Interviewer: The target is phosphohistidine phosphatase SixA from Cyclobacteriaceae.

Target sequence: MKQLFLLRHGEAGFSQGSDFQRQLTEKGRENLVRMGKSLDKKLKSVDLMYCSTAQRTMETADLIGKYITIKESMFTKVIYHGDMGDMIALLEKTSSSVDSCLLVGHNPTISLLLAHLSDENYLGLQPGMMAVIDLEISEWKMIGFGTGILKEIIQ

Starting minibinder: MRITAAEMRVRFENGQLVYEFALPGTDIVVEAVLDDPFEAIRVAADGTLTVEVTGPVRVERRR

In silico complex, binder last:
């Protein structure tokens, strides 16, 4: 059995530059700190994190990483531009030695992925929400429609 | 040294964090240890990472 954590970046403000450069608001940071403190009781570590290169997702990952151990990370803009199929392609390539994976990304794609994997109706994750999914698979290449059970949403 | 990277990986190795930066359009990876990753790594307007590395680097070809 594999575990997948889907995290939508925290609340972000406006940018004078590009959308990639939008930063978390102070409120967004405070909410993520609060969630991170509650995670310390529930989640000690993840084996691998995939994270978008957008400023807001990188800031989200940095804050969460103060409260849980992230053993290895990959930052790529594929998560920013990609659709649900691109997210599944990343997850499929994950080494079988990885048991727990965190994906930090953006709506609507991350919420569509949640609905697809768990065979649930679409429910939009709010900024800073984390979905906990137990995947009934032994290898990541088996990931697909309905292979997961949504266990919890943490905020 | 200033690097533009399409992808970054971070792993823990021998008691320290090692950063790997994939150069756009190549098989080339630059590995470094960063003293202050928050200050060294910046997101460019197009979503690539610009990285200022002041210490030694290791350059490898990934196939």
């Amino acid at each position: 059995m594999k575990q997948l954590f889907l995290l939508r970046h925290g609340e972000a403000g406006f940018s004078q530059g590009s959308d990639f450069q939008r930063q978390l608001t102070e409120k967004g940071r405070e909410n993520l700190v609060r969630m991170g403190k509650s995670l310390d009781k529930k989640l000690k570590s993840v084996d691998l994190m995939y994270c978008s290169t957008a400023q807001r997702t990188m800031e989200t990952a940095d804050l969460i990483g103060k409260y849980i151990t992230i053993k290895e990370s990959m930052f790529t803009k594929v998560i920013y531009h990609g659709d649900m199929g691109d997210m599944i392609a990343l997850l499929e390539k994950t080494s079988s030695s990885v048991d727990s994976c965190l994906l930090v990304g953006h709506n609507p794609t991350i919420s569509l992925l949640l609905a697809h994997l768990s065979d649930e109706n679409y429910l939009g994750l709010q900024p800073g929400m984390m979905a906990v999914i137990d995947l009934e698979i032994s290898e990541w290449k088996m990931i697909g429609f309905g292979t997961g059970i949504l266990k919890e949403i943490i905020q | 040294m200033r690097i533009t990277a399409a992808e970054m990986r971070v792993r823990f190795e021998n008691g320290q964090l090692v950063y790997e930066f994939a150069l756009p359009g190549t098989d080339i990876v630059v590995e470094a240890v960063l003293d202050d990753p928050f200050e060294a790594i910046r997101v460019a307007a197009d979503g690539t990472l610009t990285v200022e590395v002041t210490g030694p680097v290791r350059v490898e070809r990934r196939r």

Designer: Every structure and binding outcome here is a computer prediction, not a measurement.

Interviewer: Which way does predicted binding move with I3->L/V10->A?

Designer: Both sit in the binder's first strand. I3 has no steady target contact, while V10 makes a backbone hydrogen bond with the target's S73 and packs against S73 and F75. Predicted binding deteriorates. L3 stays uninvolved, and A10 keeps the hydrogen bond but loses the packing, though the binder's V43 gains contact with the target's F20. Alanine is probably too small here, but the mutations aren't separated. The start remains the running best.

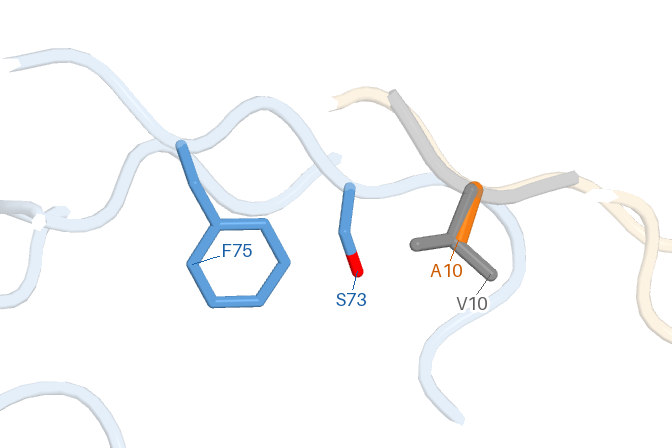
V10->A beside the target's S73 and F75, with the old side chain gray, the new one orange and target residues blue. Here and below, any dashes link polar atoms that lie close in one sampled model; the description keeps to bonds found in a majority of the models.

Interviewer: Suppose someone swaps in V10->I/A44->K/L49->I. Is that an upgrade?

Designer: Besides V10, this changes A44 in strand four, which grazes the target's S18, F20 and Q21, and L49 in strand five, which rests against its T53 and M58. It's a large predicted downgrade, with no reliable bound structure. Even similar hydrophobic side chains can fit differently, but any of the three mutations could be responsible.

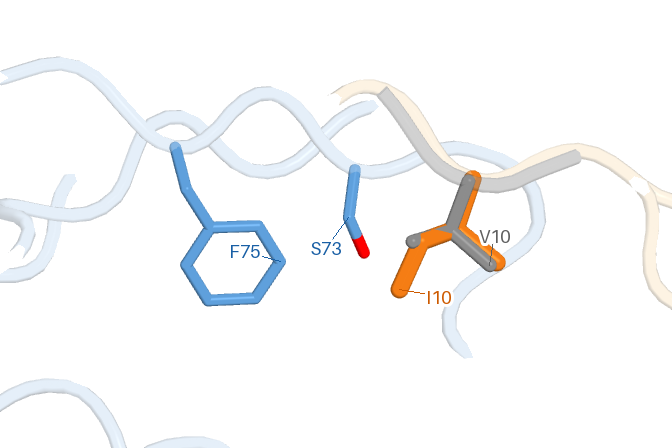
V10->I with the target's S73 and F75.

Interviewer: A colleague thinks R9->W/V43->K is predicted to bind more poorly than the running best. Is that so?

Designer: R9, in strand one, lies against the target's M74. V43, in strand four, hydrogen-bonds through its backbone to the target's Q21 and packs against Q55. The prediction agrees with your colleague, by a wide margin, and the complex is too uncertain to read contacts from. Tryptophan's bulk or lysine's charge in a packing position might be the trouble.

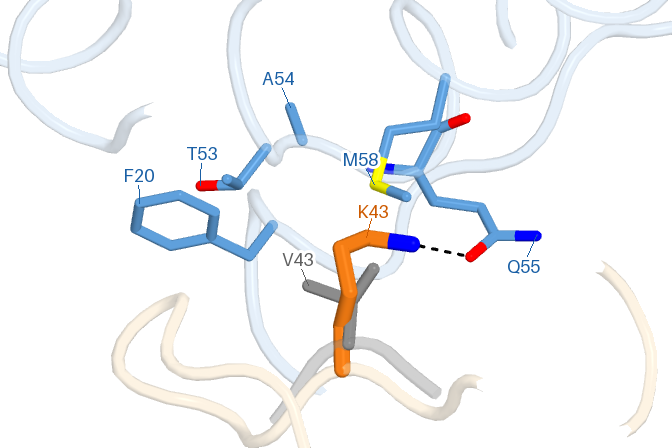
V43->K near the target's F20, T53, A54, Q55 and M58.

Interviewer: Does A44->I/A45->L/D46->E strengthen the binder's modelled hold?

Designer: A44 only brushes the target, but the loop residues A45 and D46 make backbone hydrogen bonds to the target's S18 and K77, respectively. Modelled binding gets much weaker, and no convincing pose emerges. Enlarging three consecutive side chains may distort the turn that presents those backbone groups.

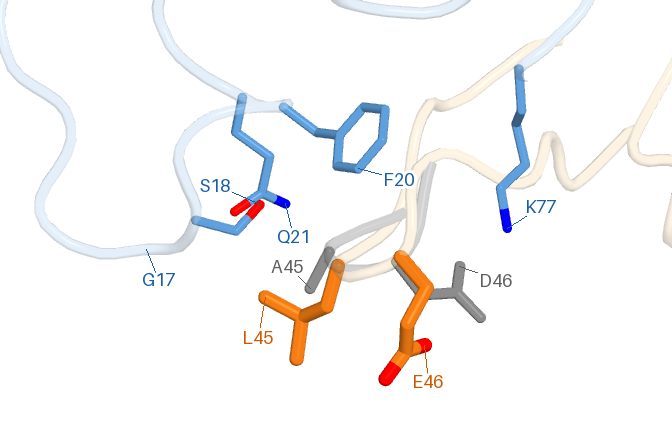
A45->L/D46->E with the target's G17, S18, F20, Q21 and K77.

Interviewer: Where does F38->R stand relative to the running best?

Designer: F38 is in a binder loop, without lasting target contact. The mutant is predicted to come out ahead and becomes the running best. R38 forms a salt bridge with D62 on a target helix. It also sits near the target's positively charged K66, but the attraction apparently outweighs that repulsion. As this is a lone mutation, arginine gets the credit.

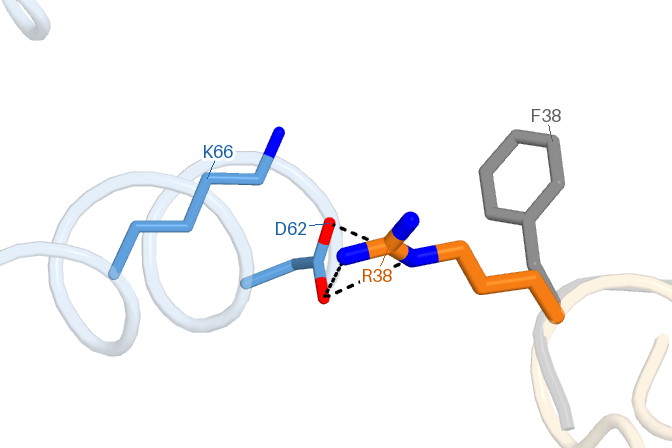
F38->R beside the target's D62 and K66.

Interviewer: True or false: V10->A/R38->L/A45->E would outperform the running best.

Designer: On the target, V10 engages S73 and F75, R38 pairs with D62, and A45 bonds to S18. False: it's predicted to underperform badly. A10 keeps only its backbone bond, and L38 touches D62 without a salt bridge. E45 keeps its bond and adds packing on S18. The binder's F12 also gains contacts with the target's T69 and K71, as does V43 with F20. These additions seemingly can't make up for the lost charge pair and valine packing.

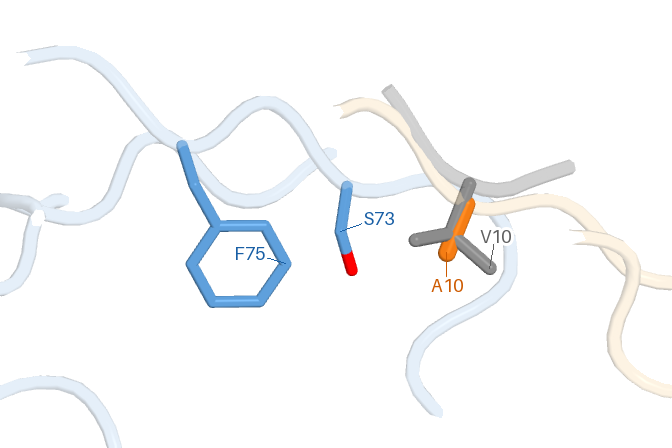
V10->A next to the target's S73 and F75.

Interviewer: What direction does computed binding take with A6->R/A44->I/G47->A?

Designer: A6, in strand one, skims the target's F75, T76 and K77, and A44 is similarly peripheral. G47 opens strand five with a backbone hydrogen bond to the target's T53. Predicted binding falls sharply, leaving no trustworthy pose. Glycine permits tight approaches and unusual backbone angles, so even a methyl group could interfere, though the other mutations cloud that inference.

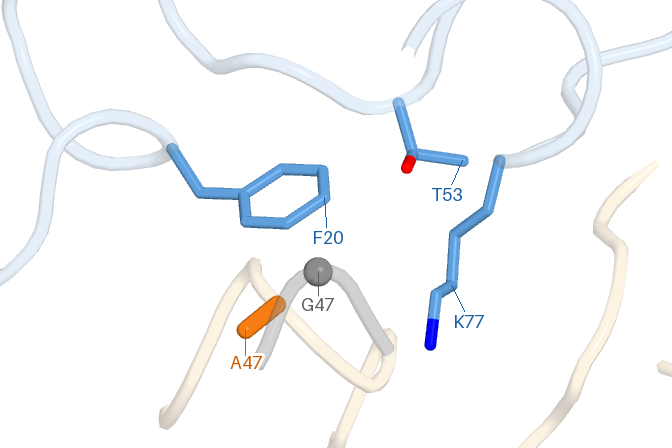
G47->A, overlaid on the earlier design's pose, with the target's F20, T53 and K77.

Interviewer: Would L49->A be an upgrade?

Designer: L49 packs against the target's T53 and M58. No, it's a severe computed downgrade. This mutation alone leaves the binder without a dependable placement. Leucine's reach and shape probably let it fill the space beside the hydrophobic methionine, and it may support the binder's own fold too.

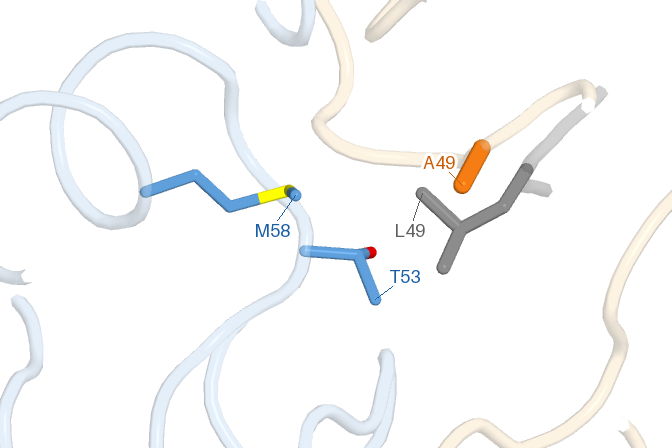
L49->A, superimposed on the earlier design's pose, with the target's T53 and M58.

Interviewer: My colleague expects A44->N/E52->D to have poorer predicted binding than the running best. Your opinion?

Designer: A44 lightly touches the target's S18, F20 and Q21, and E52, in strand five, has no steady contact. The mutant is actually predicted to bind more strongly, so both mutations join R38 in the running best. N44 remains peripheral and D52 gains no partner. Elsewhere, the binder's V43 picks up the target's F20, while its E7 loses packing on the target's M74. A subtle repositioning may help, but the contacts don't clearly explain the gain.

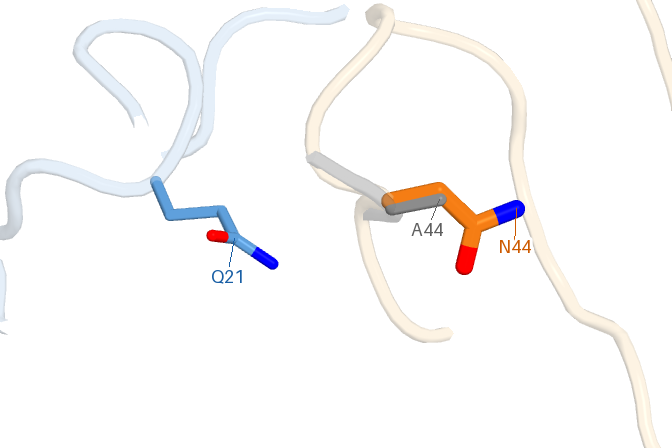
A44->N beside the target's Q21.

Interviewer: Is E31->S expected to tighten the binder's grip?

Designer: E31, in strand three, makes no consistent contact with the target. Predicted binding stays roughly where it was, and the running best is unchanged. S31 finds no partner either, so the charge here probably matters little.

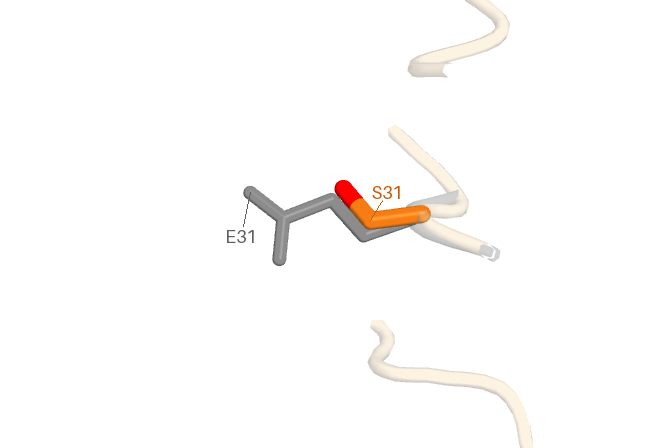
E31->S, with no target residue near enough to draw.

Interviewer: Where does V10->L/L49->Q place against the running best?

Designer: V10 sits against the target's S73 and F75, and L49 against its T53 and M58. The prediction puts this mutant far behind, with no credible complex. Leucine lacks valine's strand-friendly branching near the backbone, and glutamine puts a polar amide in a hydrophobic contact. Either could hurt.

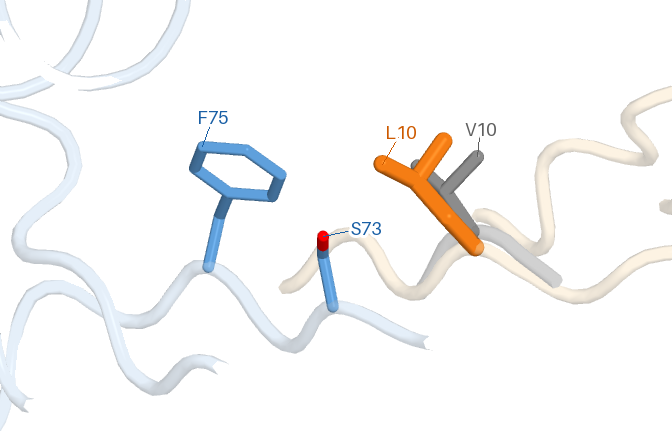
V10->L, laid onto the earlier design's pose, with the target's S73 and F75.

Interviewer: True or false: V10->A/V43->L/A45->E would beat the running best.

Designer: V10 has those same contacts. V43 now packs against the target's F20 and Q55 while bonding to Q21, and A45 bonds to its S18. False: it's expected to do far worse, and its placement is unresolved. A10 and E45 allowed a pose earlier, which casts suspicion on the longer L43, but the rest of the sequence differs too.

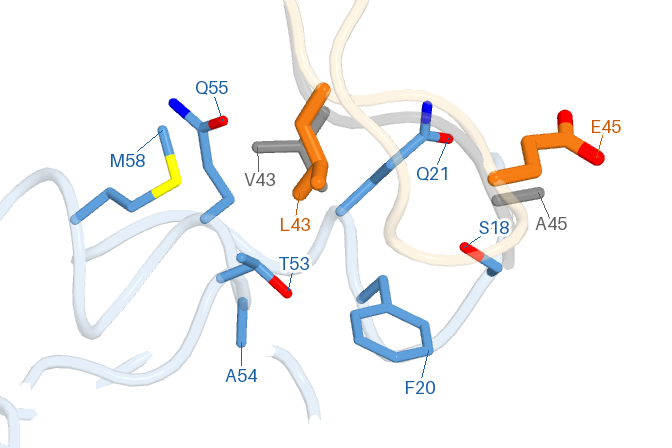
V43->L/A45->E with the target's S18, F20, Q21, T53, A54, Q55 and M58.

Interviewer: Which way does L17->P/F21->L/E31->S shift modelled binding?

Designer: The binder's L17 and F21 are in strand two and, like E31, lack steady target contacts. Predicted binding improves, and all three mutations enter the running best. None of the new residues engages the target, but the binder's R9 gains a salt bridge with the target's E72, while V10 loses packing on F75. Since E31->S alone was neutral, the strand two changes may be adjusting how the binder presents strand one, though that is only an inference.

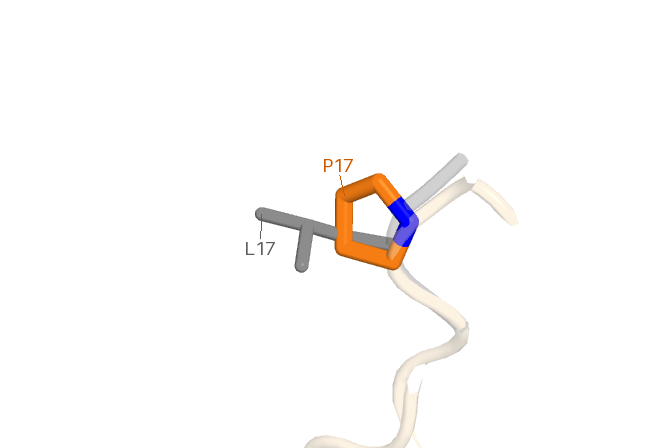
L17->P, with no target residue close enough to show.

Interviewer: Suppose we take R9->L/N44->S/L49->E. An upgrade?

Designer: R9 packs along the target's E72 and M74 and pairs with E72's charge. N44 skims the target's F20 and Q21, and L49 contacts its T53 and M58. No, it's a steep predicted downgrade, without a reliable pose. Leucine can't form R9's salt bridge, and glutamate likely suits the methionine contact poorly, but their effects can't be separated from serine's.

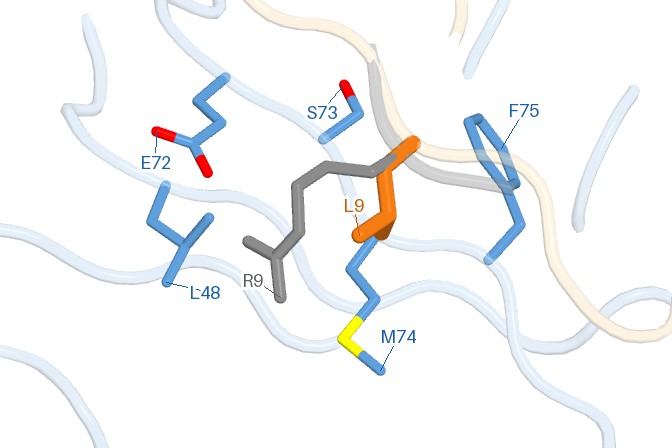
R9->L, overlaid on the earlier design's pose, with the target's L48, E72, S73, M74 and F75.

Interviewer: Is my colleague justified in thinking R9->N/V10->L is predicted to bind more poorly than the running best?

Designer: R9 engages the target's E72 and M74, and V10 bonds to and packs against its S73. Yes, predicted binding is much poorer, and the bound arrangement is uncertain. Asparagine is short and uncharged, and both replacements favor strands less than the originals, so the pairing with the target's strand may suffer.

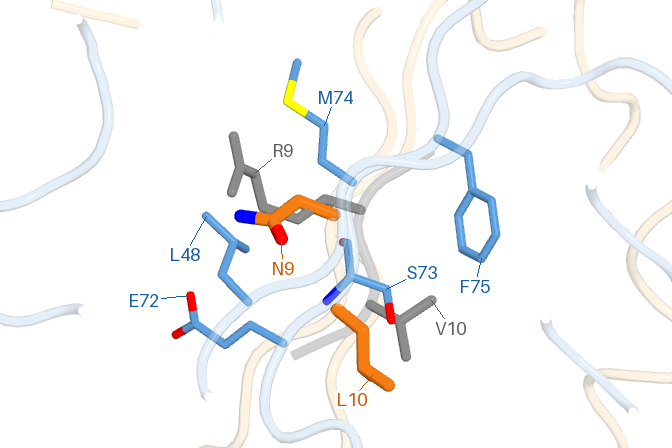
R9->N/V10->L with the target's L48, E72, S73, M74 and F75.

Interviewer: Does V43->L/G47->I/L49->I strengthen predicted binding?

Designer: On the target, V43 contacts F20, Q21 and Q55, G47 bonds to T53, and L49 packs against T53 and M58. No, computed binding is far weaker, with no settled pose. All three replacements are hydrophobic, which suggests this patch needs particular shapes, though no single culprit is isolated.

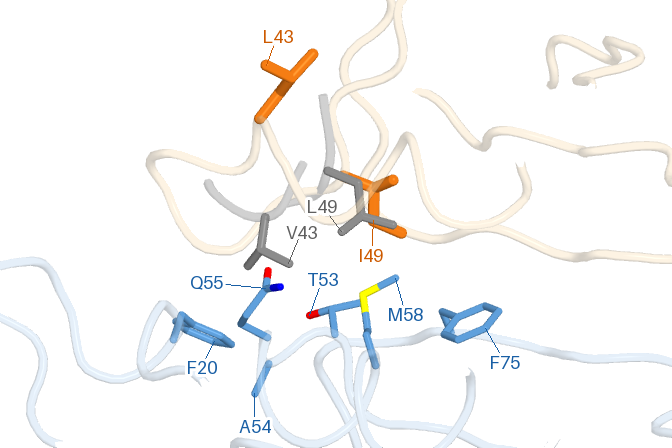
V43->L/L49->I, superimposed on the earlier design's pose, with the target's F20, T53, A54, Q55, M58 and F75.

Interviewer: Which design is best overall?

Designer: The one carrying L17->P/F21->L/E31->S/F38->R/A44->N/E52->D. It's predicted to bind far better than the start, with a confidently modelled interface.

Final sequence: MRITAAEMRVRFENGQPVYELALPGTDIVVSAVLDDPREAIRVNADGTLTVDVTGPVRVERRR

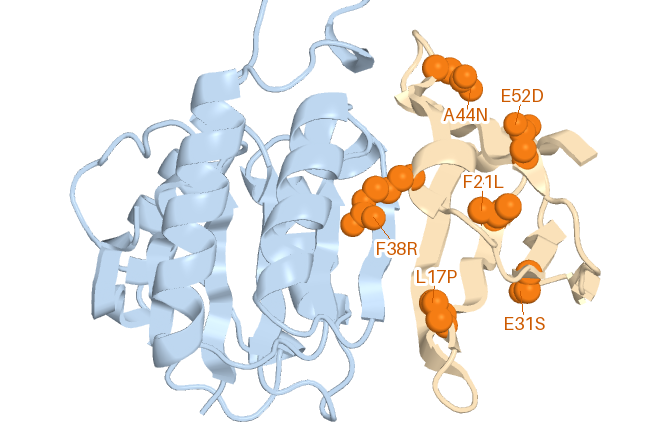
The whole final complex, with the target pale blue, the binder pale orange and side chains that differ from the start as orange spheres.

Interviewer: What does this target want from a binder?

Designer: The predictions favor a strand paired with the target's own, through backbone bonds from the binder's M8 and V10 to the target's F75 and S73. They favor valine at position 10 and a long, positive R9 reaching the target's E72 and M74. The binder's E7 and R11 flank these, contacting the target's T76 and E72.

On the neighboring patch, they favor a compact V43 against the target's F20 and Q55, and L49 against its T53 and M58. Between them, the binder's A45, D46 and G47 supply backbone bonds to the target's S18, K77 and T53. Arginine at binder position 38 adds a salt bridge to the target's D62.

The predictions argue against shrinking L49, giving up R38's charge, reshaping positions 9, 10, 43 or 49, or crowding the turn at 45 to 47. Only L49->A and F38->R isolate a position's importance, so the rest is more tentative. The favored changes leave the original main contact residues in place and work at or beyond the interface's edge.